Scientist: Which surface of the target does this minibinder cover?

Colleague: A mostly helical face of a DinB-like domain-containing protein from Planctomycetia, including its N-terminus. All structures and binding outcomes here are model outputs rather than measurements.

Scientist: The target sequence is: MANQTSAALLFPLLEDLGTAPLVTPTGKGGNHAHWTLGHLVFSEAGLTSIRHNTTNPHASLESFFGRGVMPTPDGAGYPAYDELLAELKSLHSAAMSELEGLSEEDLDQACPNIPEEIKSLFGTWRQAFMMRPLHWMNHRGQLADCRRAAGREPLML

The starting binder, our first running best, is: SGYIDSLSDELRRDFNRFMDQVRLNYDLAKAAGELSRKDIEMFLDIFENPDEFAEPYVKYFME

A model of the two together, with the target as the first chain:
């Protein structure tokens, strides 16, 4: 379901931007890589919690990295970039283990707890696991802009 | 003109950049053998019906 490939596309950008984590996509503002990484950790744990009807274990990160929360320009108070990166990799591995445990028949079944507003797009287990690569690719576009603003070479991919 | 055409210039540009990234992920995942037939059909439905995909997605995730 494109989950491994989305990780292969995303993690190299996050690793590279560890040396310029506060460069914004426009050079004047927007979601820098430190915020985007924290947001991915918060959101990845949140999407998993929705699938399982549990509390997001990273709920405390919402004040920094929740949807609509403005990035702190200097990253003051944020967890360390390398800590967030290690956690995102851990969450990815856990999600891949969960997906590996689902058969094609399991994937066709209705996923409980999907919000009504998005059930038409994400209402089966196959569709619910699609939220991850879609969300990750959305933020990869922002990270590509951060990379350009940091003066890096254009991406080949 | 559909839903995507009705978005603000900034949100439309963000959505189109997002879809370019989704297409890249799809192409690589398909080439790597990661996608079942049903996975492929799901991606193709998004690409062929972008306004139907965009409206619930943008409202829930991007607004």
């Amino acid at each position: 379901m494109a989950n491994q490939t989305s990780a292969a596309l995303l993690f190299p950008l996050l690793e590279d931007l560890g040396t310029a984590p506060l460069v914004t996509p426009t050079g004047k503002g927007g979601n820098h890589a430190h915020w985007t990484l924290g947001h991915l950790v918060f959101s990845e744990a949140g999407l998993t919690s929705i699938r399982h009807n549990t509390t997001n274990p990273h709920a405390s990160l919402e004040s920094f990295f929740g949807r609509g929360v403005m990035p702190t320009p200097d990253g003051a108070g944020y967890p360390a970039y390398d800590e967030l990166l290690a956690e995102l990799k851990s969450l990815h591995s856990a999600a891949m283990s969960e997906l590996e445990g689902l058969s094609e028949e399991d994937l066709d079944q209705a996923c409980p707890n999907i919000p009504e507003e998005i059930k038409s797009l994400f209402g089966t287990w196959r569709q619910a696991f699609m939220m991850r690569p879609l969300h990750w690719m959305n933020h990869r576009g922002q990270l590509a802009d951060c990379r350009r603003a940091a003066g890096r070479e254009p991406l080949m991919l | 003109s559909g839903y995507i055409d009705s978005l603000s210039d900034e949100l439309r540009r963000d959505f189109n950049r997002f879809m370019d990234q989704v297409r890249l992920n799809y192409d690589l995942a398909k080439a790597a053998g990661e996608l079942s037939r049903k996975d492929i059909e799901m991606f193709l439905d998004i690409f062929e019906n972008p306004d139907e995909f965009a409206e619930p997605y943008v409202k829930y995730f991007m607004e």

Do tyrosines in place of binder Phe18 and Ala29, with lysine in place of Leu35, weaken binding?

Colleague: Phe18 rests on target Leu134 and Asn138, while Ala29 and Leu35 cover the target's N-terminus. Predicted binding weakens sharply, with no reliable pose. Crowding is possible, but no single replacement can be blamed.

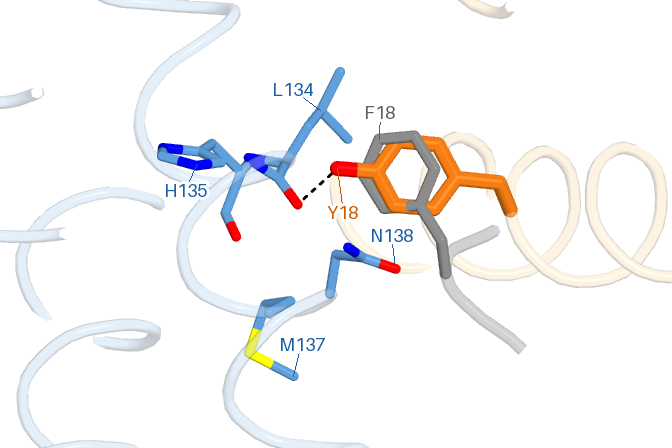
Tyrosine in place of Phe18 near Leu134 and Asn138, with old side chain gray, new orange and target residues blue. Each close-up shows one of several predicted models, with close polar atoms joined by dashes; the text goes by what most predictions agree on, which may be fewer bonds.

Scientist: With threonine in place of Phe18, asparagine in place of Asp51 and phenylalanine in place of Tyr60, do we lose affinity?

Colleague: Asp51 has no lasting contact; Tyr60's side chain meets target Pro115, Glu117 and Ile118. We gain predicted affinity, making this the running best. Thr18 hydrogen-bonds to target Asn138, Phe60 packs against Ile118, Leu121 and Phe122, and binder Tyr57 reaches Leu134. Better polar pairing and nonpolar packing may both contribute.

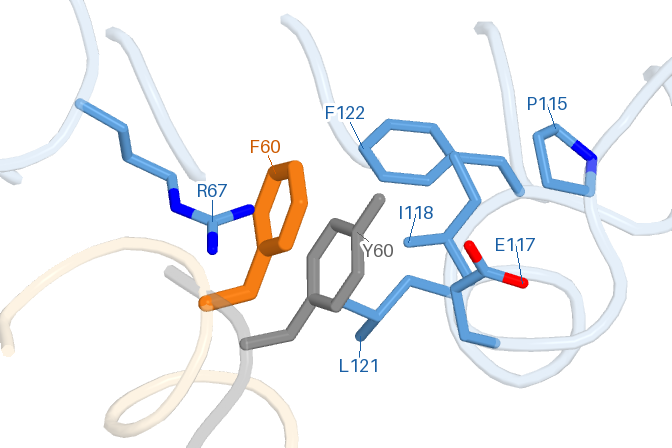
Phenylalanine in place of Tyr60, with target Ile118, Leu121 and Phe122.

Scientist: I'm tempted to skip tryptophan in place of Asp39. Would I miss a better binder?

Colleague: Asp39, in the second helix, forms a salt bridge with target Arg126 and hydrogen-bonds to Met1's backbone. Skip it; predicted binding declines steeply. Tryptophan touches target Leu107, Arg126 and Met130, which apparently cannot compensate for losing both polar bonds.

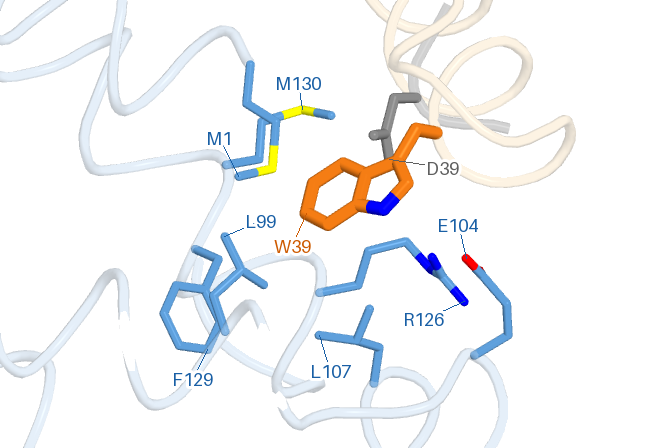
Tryptophan in place of Asp39, with target Met1, Arg126 and Met130.

Scientist: Will arginine in place of Asn25 engage the target more strongly?

Colleague: Asn25, in the first helix, hydrogen-bonds to target Ala2, Thr5 and Ser6 and touches Leu9 and Met137. The prediction is far less strongly, without a dependable pose. This site probably cannot house a long, charged side chain.

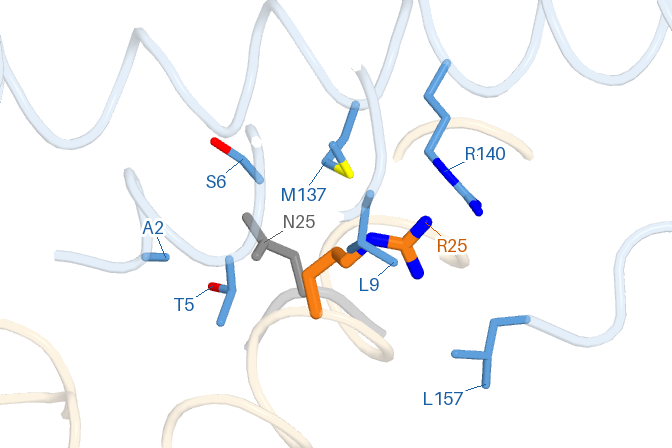
Arginine in place of Asn25, overlaid on the earlier pose near target Ser6 and Met137.

Scientist: Does glycine in place of Phe61 weaken binding?

Colleague: Phe61, in the third helix, lies against target Phe122, Met131 and His135. Yes, greatly, in the model. Glycine only grazes the target, so the likely cost is lost aromatic packing, and perhaps a floppier helix.

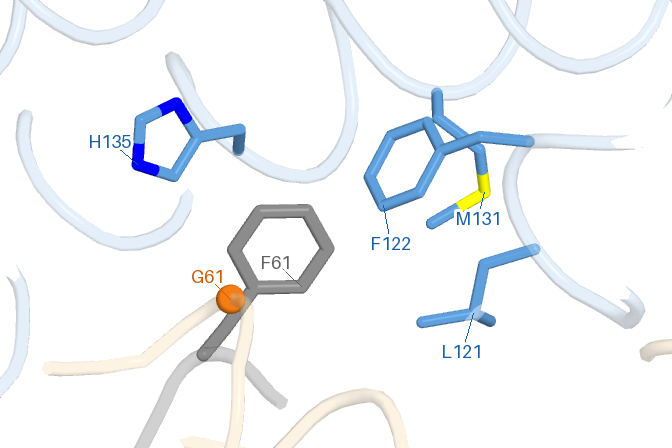
Glycine in place of Phe61, with target Phe122, Met131 and His135.

Scientist: Does alanine in place of Tyr57 cost affinity?

Colleague: Tyr57 packs against target Leu134 and hydrogen-bonds to its backbone. Predicted affinity falls a long way. Alanine merely brushes target Leu121, presumably too short to replace either the ring or its hydroxyl.

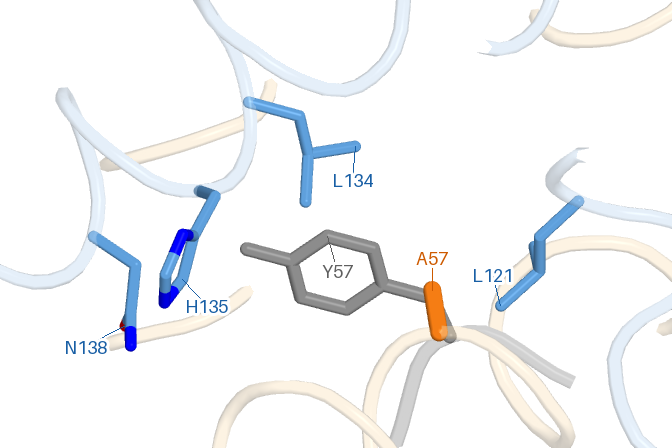
Alanine in place of Tyr57, with target Leu121 and Leu134.

Scientist: Would I miss anything by dropping tryptophan in place of Leu24, tyrosine in place of Pro56 and serine in place of Phe61?

Colleague: Leu24 touches target Leu9 and Leu157, Pro56 touches Leu121, and Phe61 supplies the packing just described. Drop the variant; predicted binding is far worse, with no convincing pose. Losing Phe61's ring might suffice, though the other replacements could contribute.

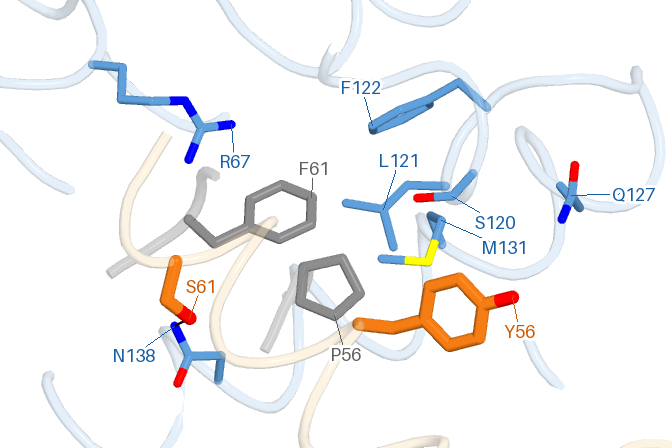
Serine in place of Phe61 and tyrosine in place of Pro56, near target Leu121 and Phe122.

Scientist: Will lysine in place of Tyr57 strengthen the hold?

Colleague: This again replaces the ring on target Leu134. The computed hold is much weaker, and no trustworthy pose emerges. Length alone seems insufficient; a flexible, charged chain is a poor partner for leucine.

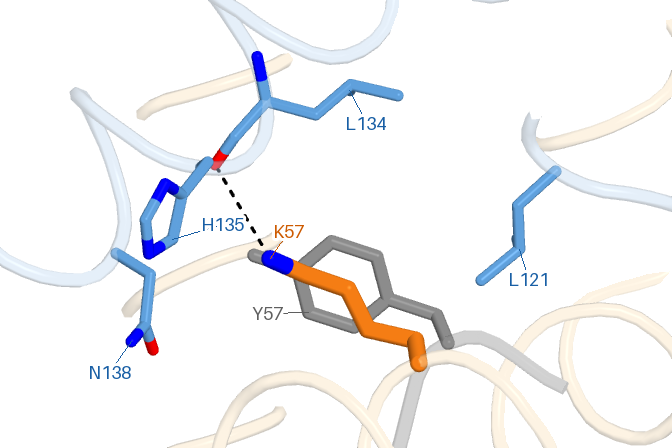
Lysine in place of Tyr57, with target Leu134 and His135.

Scientist: Do arginines in place of Lys38 and Tyr57, with lysine in place of Met62, weaken binding?

Colleague: Lys38 forms a salt bridge with target Asp108, Tyr57 sits on Leu134, and Met62 skims Asn138. Yes, predicted binding drops heavily and the pose is uncertain. Given the alanine and lysine results, I suspect losing Tyr57.

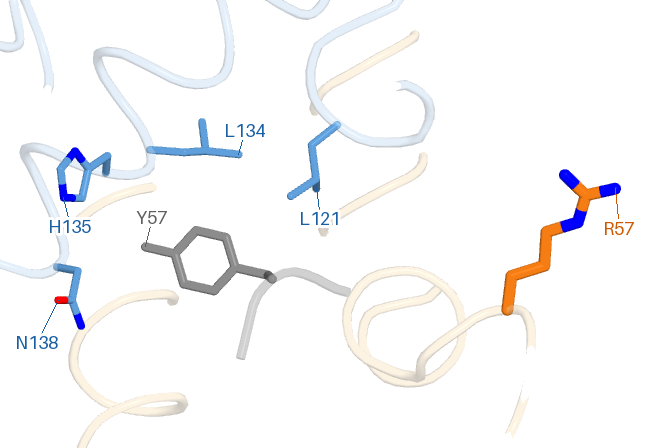
Arginine in place of Tyr57, overlaid on the earlier pose near target Leu134.

Scientist: With phenylalanine in place of Leu24, do we lose affinity?

Colleague: Leu24 lies against target Leu9 and Leu157. Yes, predicted affinity falls. Phenylalanine touches the same two leucines, so the contacts leave the loss unexplained.

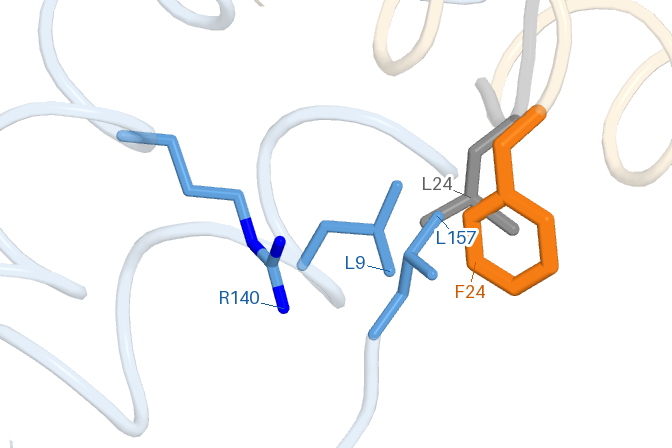
Phenylalanine in place of Leu24, with target Leu9 and Leu157.

Scientist: If I drop leucine in place of Asn25, do I miss a better binder?

Colleague: Asn25 makes those hydrogen bonds near the target's N-terminus. Yes, keep it; it is predicted to bind better and becomes the running best. Leucine gives up the bonds but packs against target Ala2, Thr5, Ser6, Pro133 and Met137. The partly nonpolar site seems to prefer a compact hydrophobic group to asparagine or arginine.

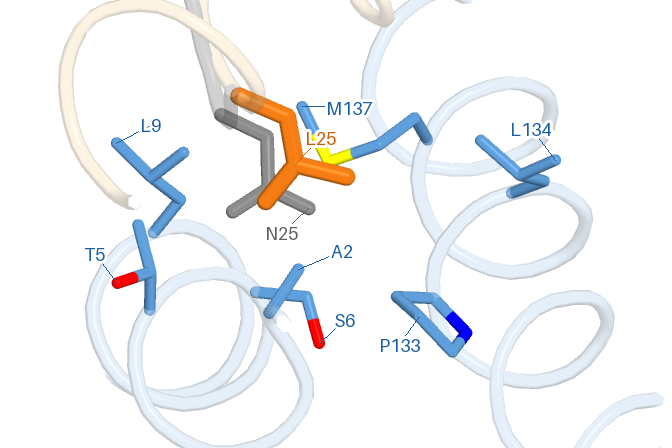
Leucine in place of Asn25, with target Ala2, Pro133 and Met137.

Scientist: Will serine in place of Thr18 engage the target more strongly?

Colleague: Thr18 hydrogen-bonds to target Asn138. About as strongly, the model says, so threonine stays. Serine keeps the bond, suggesting that threonine's methyl adds little.

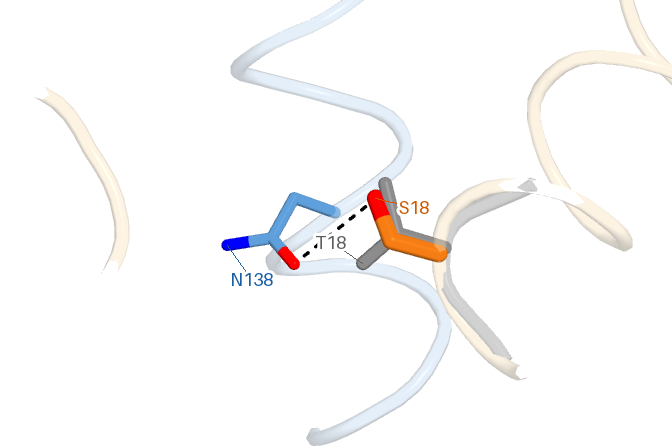
Serine in place of Thr18, with target Asn138.

Scientist: Do alanine in place of Leu28, glutamate in place of Asp39 and lysine in place of Phe53 weaken binding?

Colleague: Leu28 touches target Leu9, Asp39 pairs with Arg126, and Phe53 touches Leu134. Yes, by a large predicted margin. Glutamate preserves the salt bridge, but Ala28 hardly reaches the target and Lys53 makes no stable contact. Lost hydrophobic packing is the likelier cause.

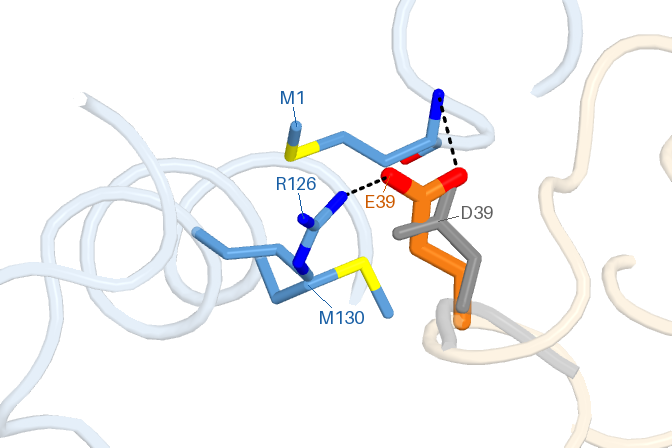
Glutamate in place of Asp39, with target Met1 and Arg126.

Scientist: Does leucine in place of Phe60 cost affinity?

Colleague: Phe60 covers target Ile118, Leu121 and Phe122. No, predicted affinity holds about level, and phenylalanine stays. Leucine reaches the same residues, so hydrophobic coverage probably matters more here than aromaticity.

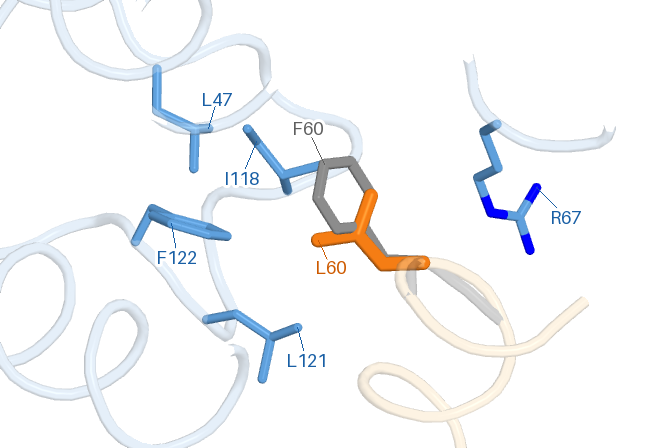
Leucine in place of Phe60, with target Ile118, Leu121 and Phe122.

Scientist: Can I safely skip tryptophan in place of Leu28, lysine in place of Met42 and glycine in place of Phe61?

Colleague: Leu28 meets target Leu9; Met42 meets Arg126, Gln127 and Met130; Phe61 meets Phe122 and His135. Yes, predicted binding is far poorer, with no credible pose. That glycine was already costly alone, and lysine beside Arg126 might add repulsion.

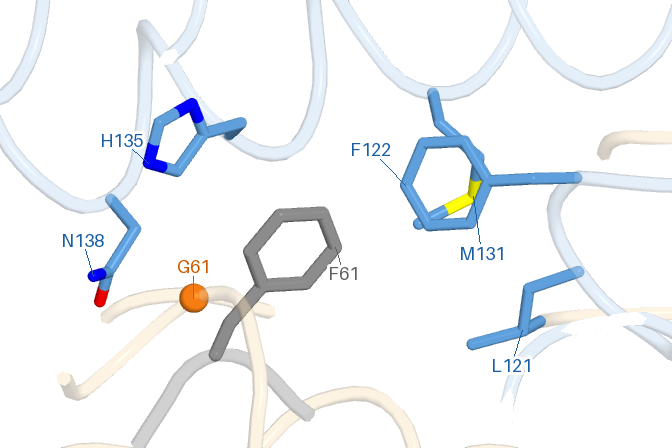
Glycine in place of Phe61, with target Phe122, His135 and Asn138.

Scientist: Will asparagine in place of Gln21, arginine in place of Leu25 and glutamate in place of Lys38 strengthen binding?

Colleague: Gln21 hydrogen-bonds to target Arg140, Leu25 packs near Met137, and Lys38 pairs with Asp108. No, predicted binding is much weaker and the pose unresolved. Arginine at 25 fared badly before, and glutamate could repel Asp108, but the effects cannot be separated.

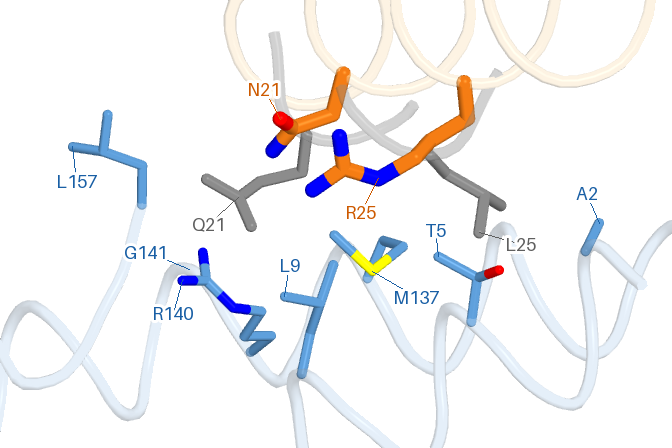
Arginine in place of Leu25 and asparagine in place of Gln21, near target Met137 and Arg140.

Scientist: Which design is best overall?

Colleague: The one carrying Thr18, Leu25, Asn51 and Phe60, predicted to bind far better than the start, with a confidently modelled interface: SGYIDSLSDELRRDFNRTMDQVRLLYDLAKAAGELSRKDIEMFLDIFENPNEFAEPYVKFFME

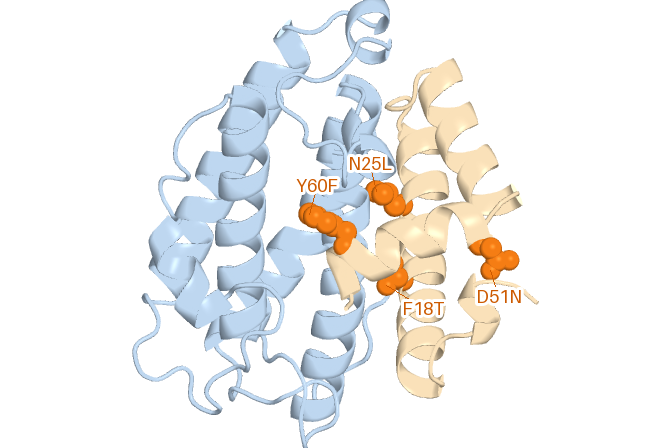
The final complex, target pale blue and binder pale orange, with side chains that differ from the start as orange spheres.

Scientist: What does this target want from a binder?

Colleague: The predictions favor hydrophobic packing supported by a few polar anchors. In the binder's first helix, that means leucine at 24 and 25 and a small hydroxyl side chain at 18, facing target Asn138. In the second, it means an acid at 39 for target Arg126. In the third, it means Tyr57 on target Leu134, Phe61 against Phe122 and His135, and phenylalanine or leucine at 60.

Binder Gln21, Leu28, Lys38, Met42 and Phe53 also look worth keeping, though they change only in combinations. The predictions argue against arginine at 25, aromatic bulk at 24 or 39, and removing the rings at 57 or 61.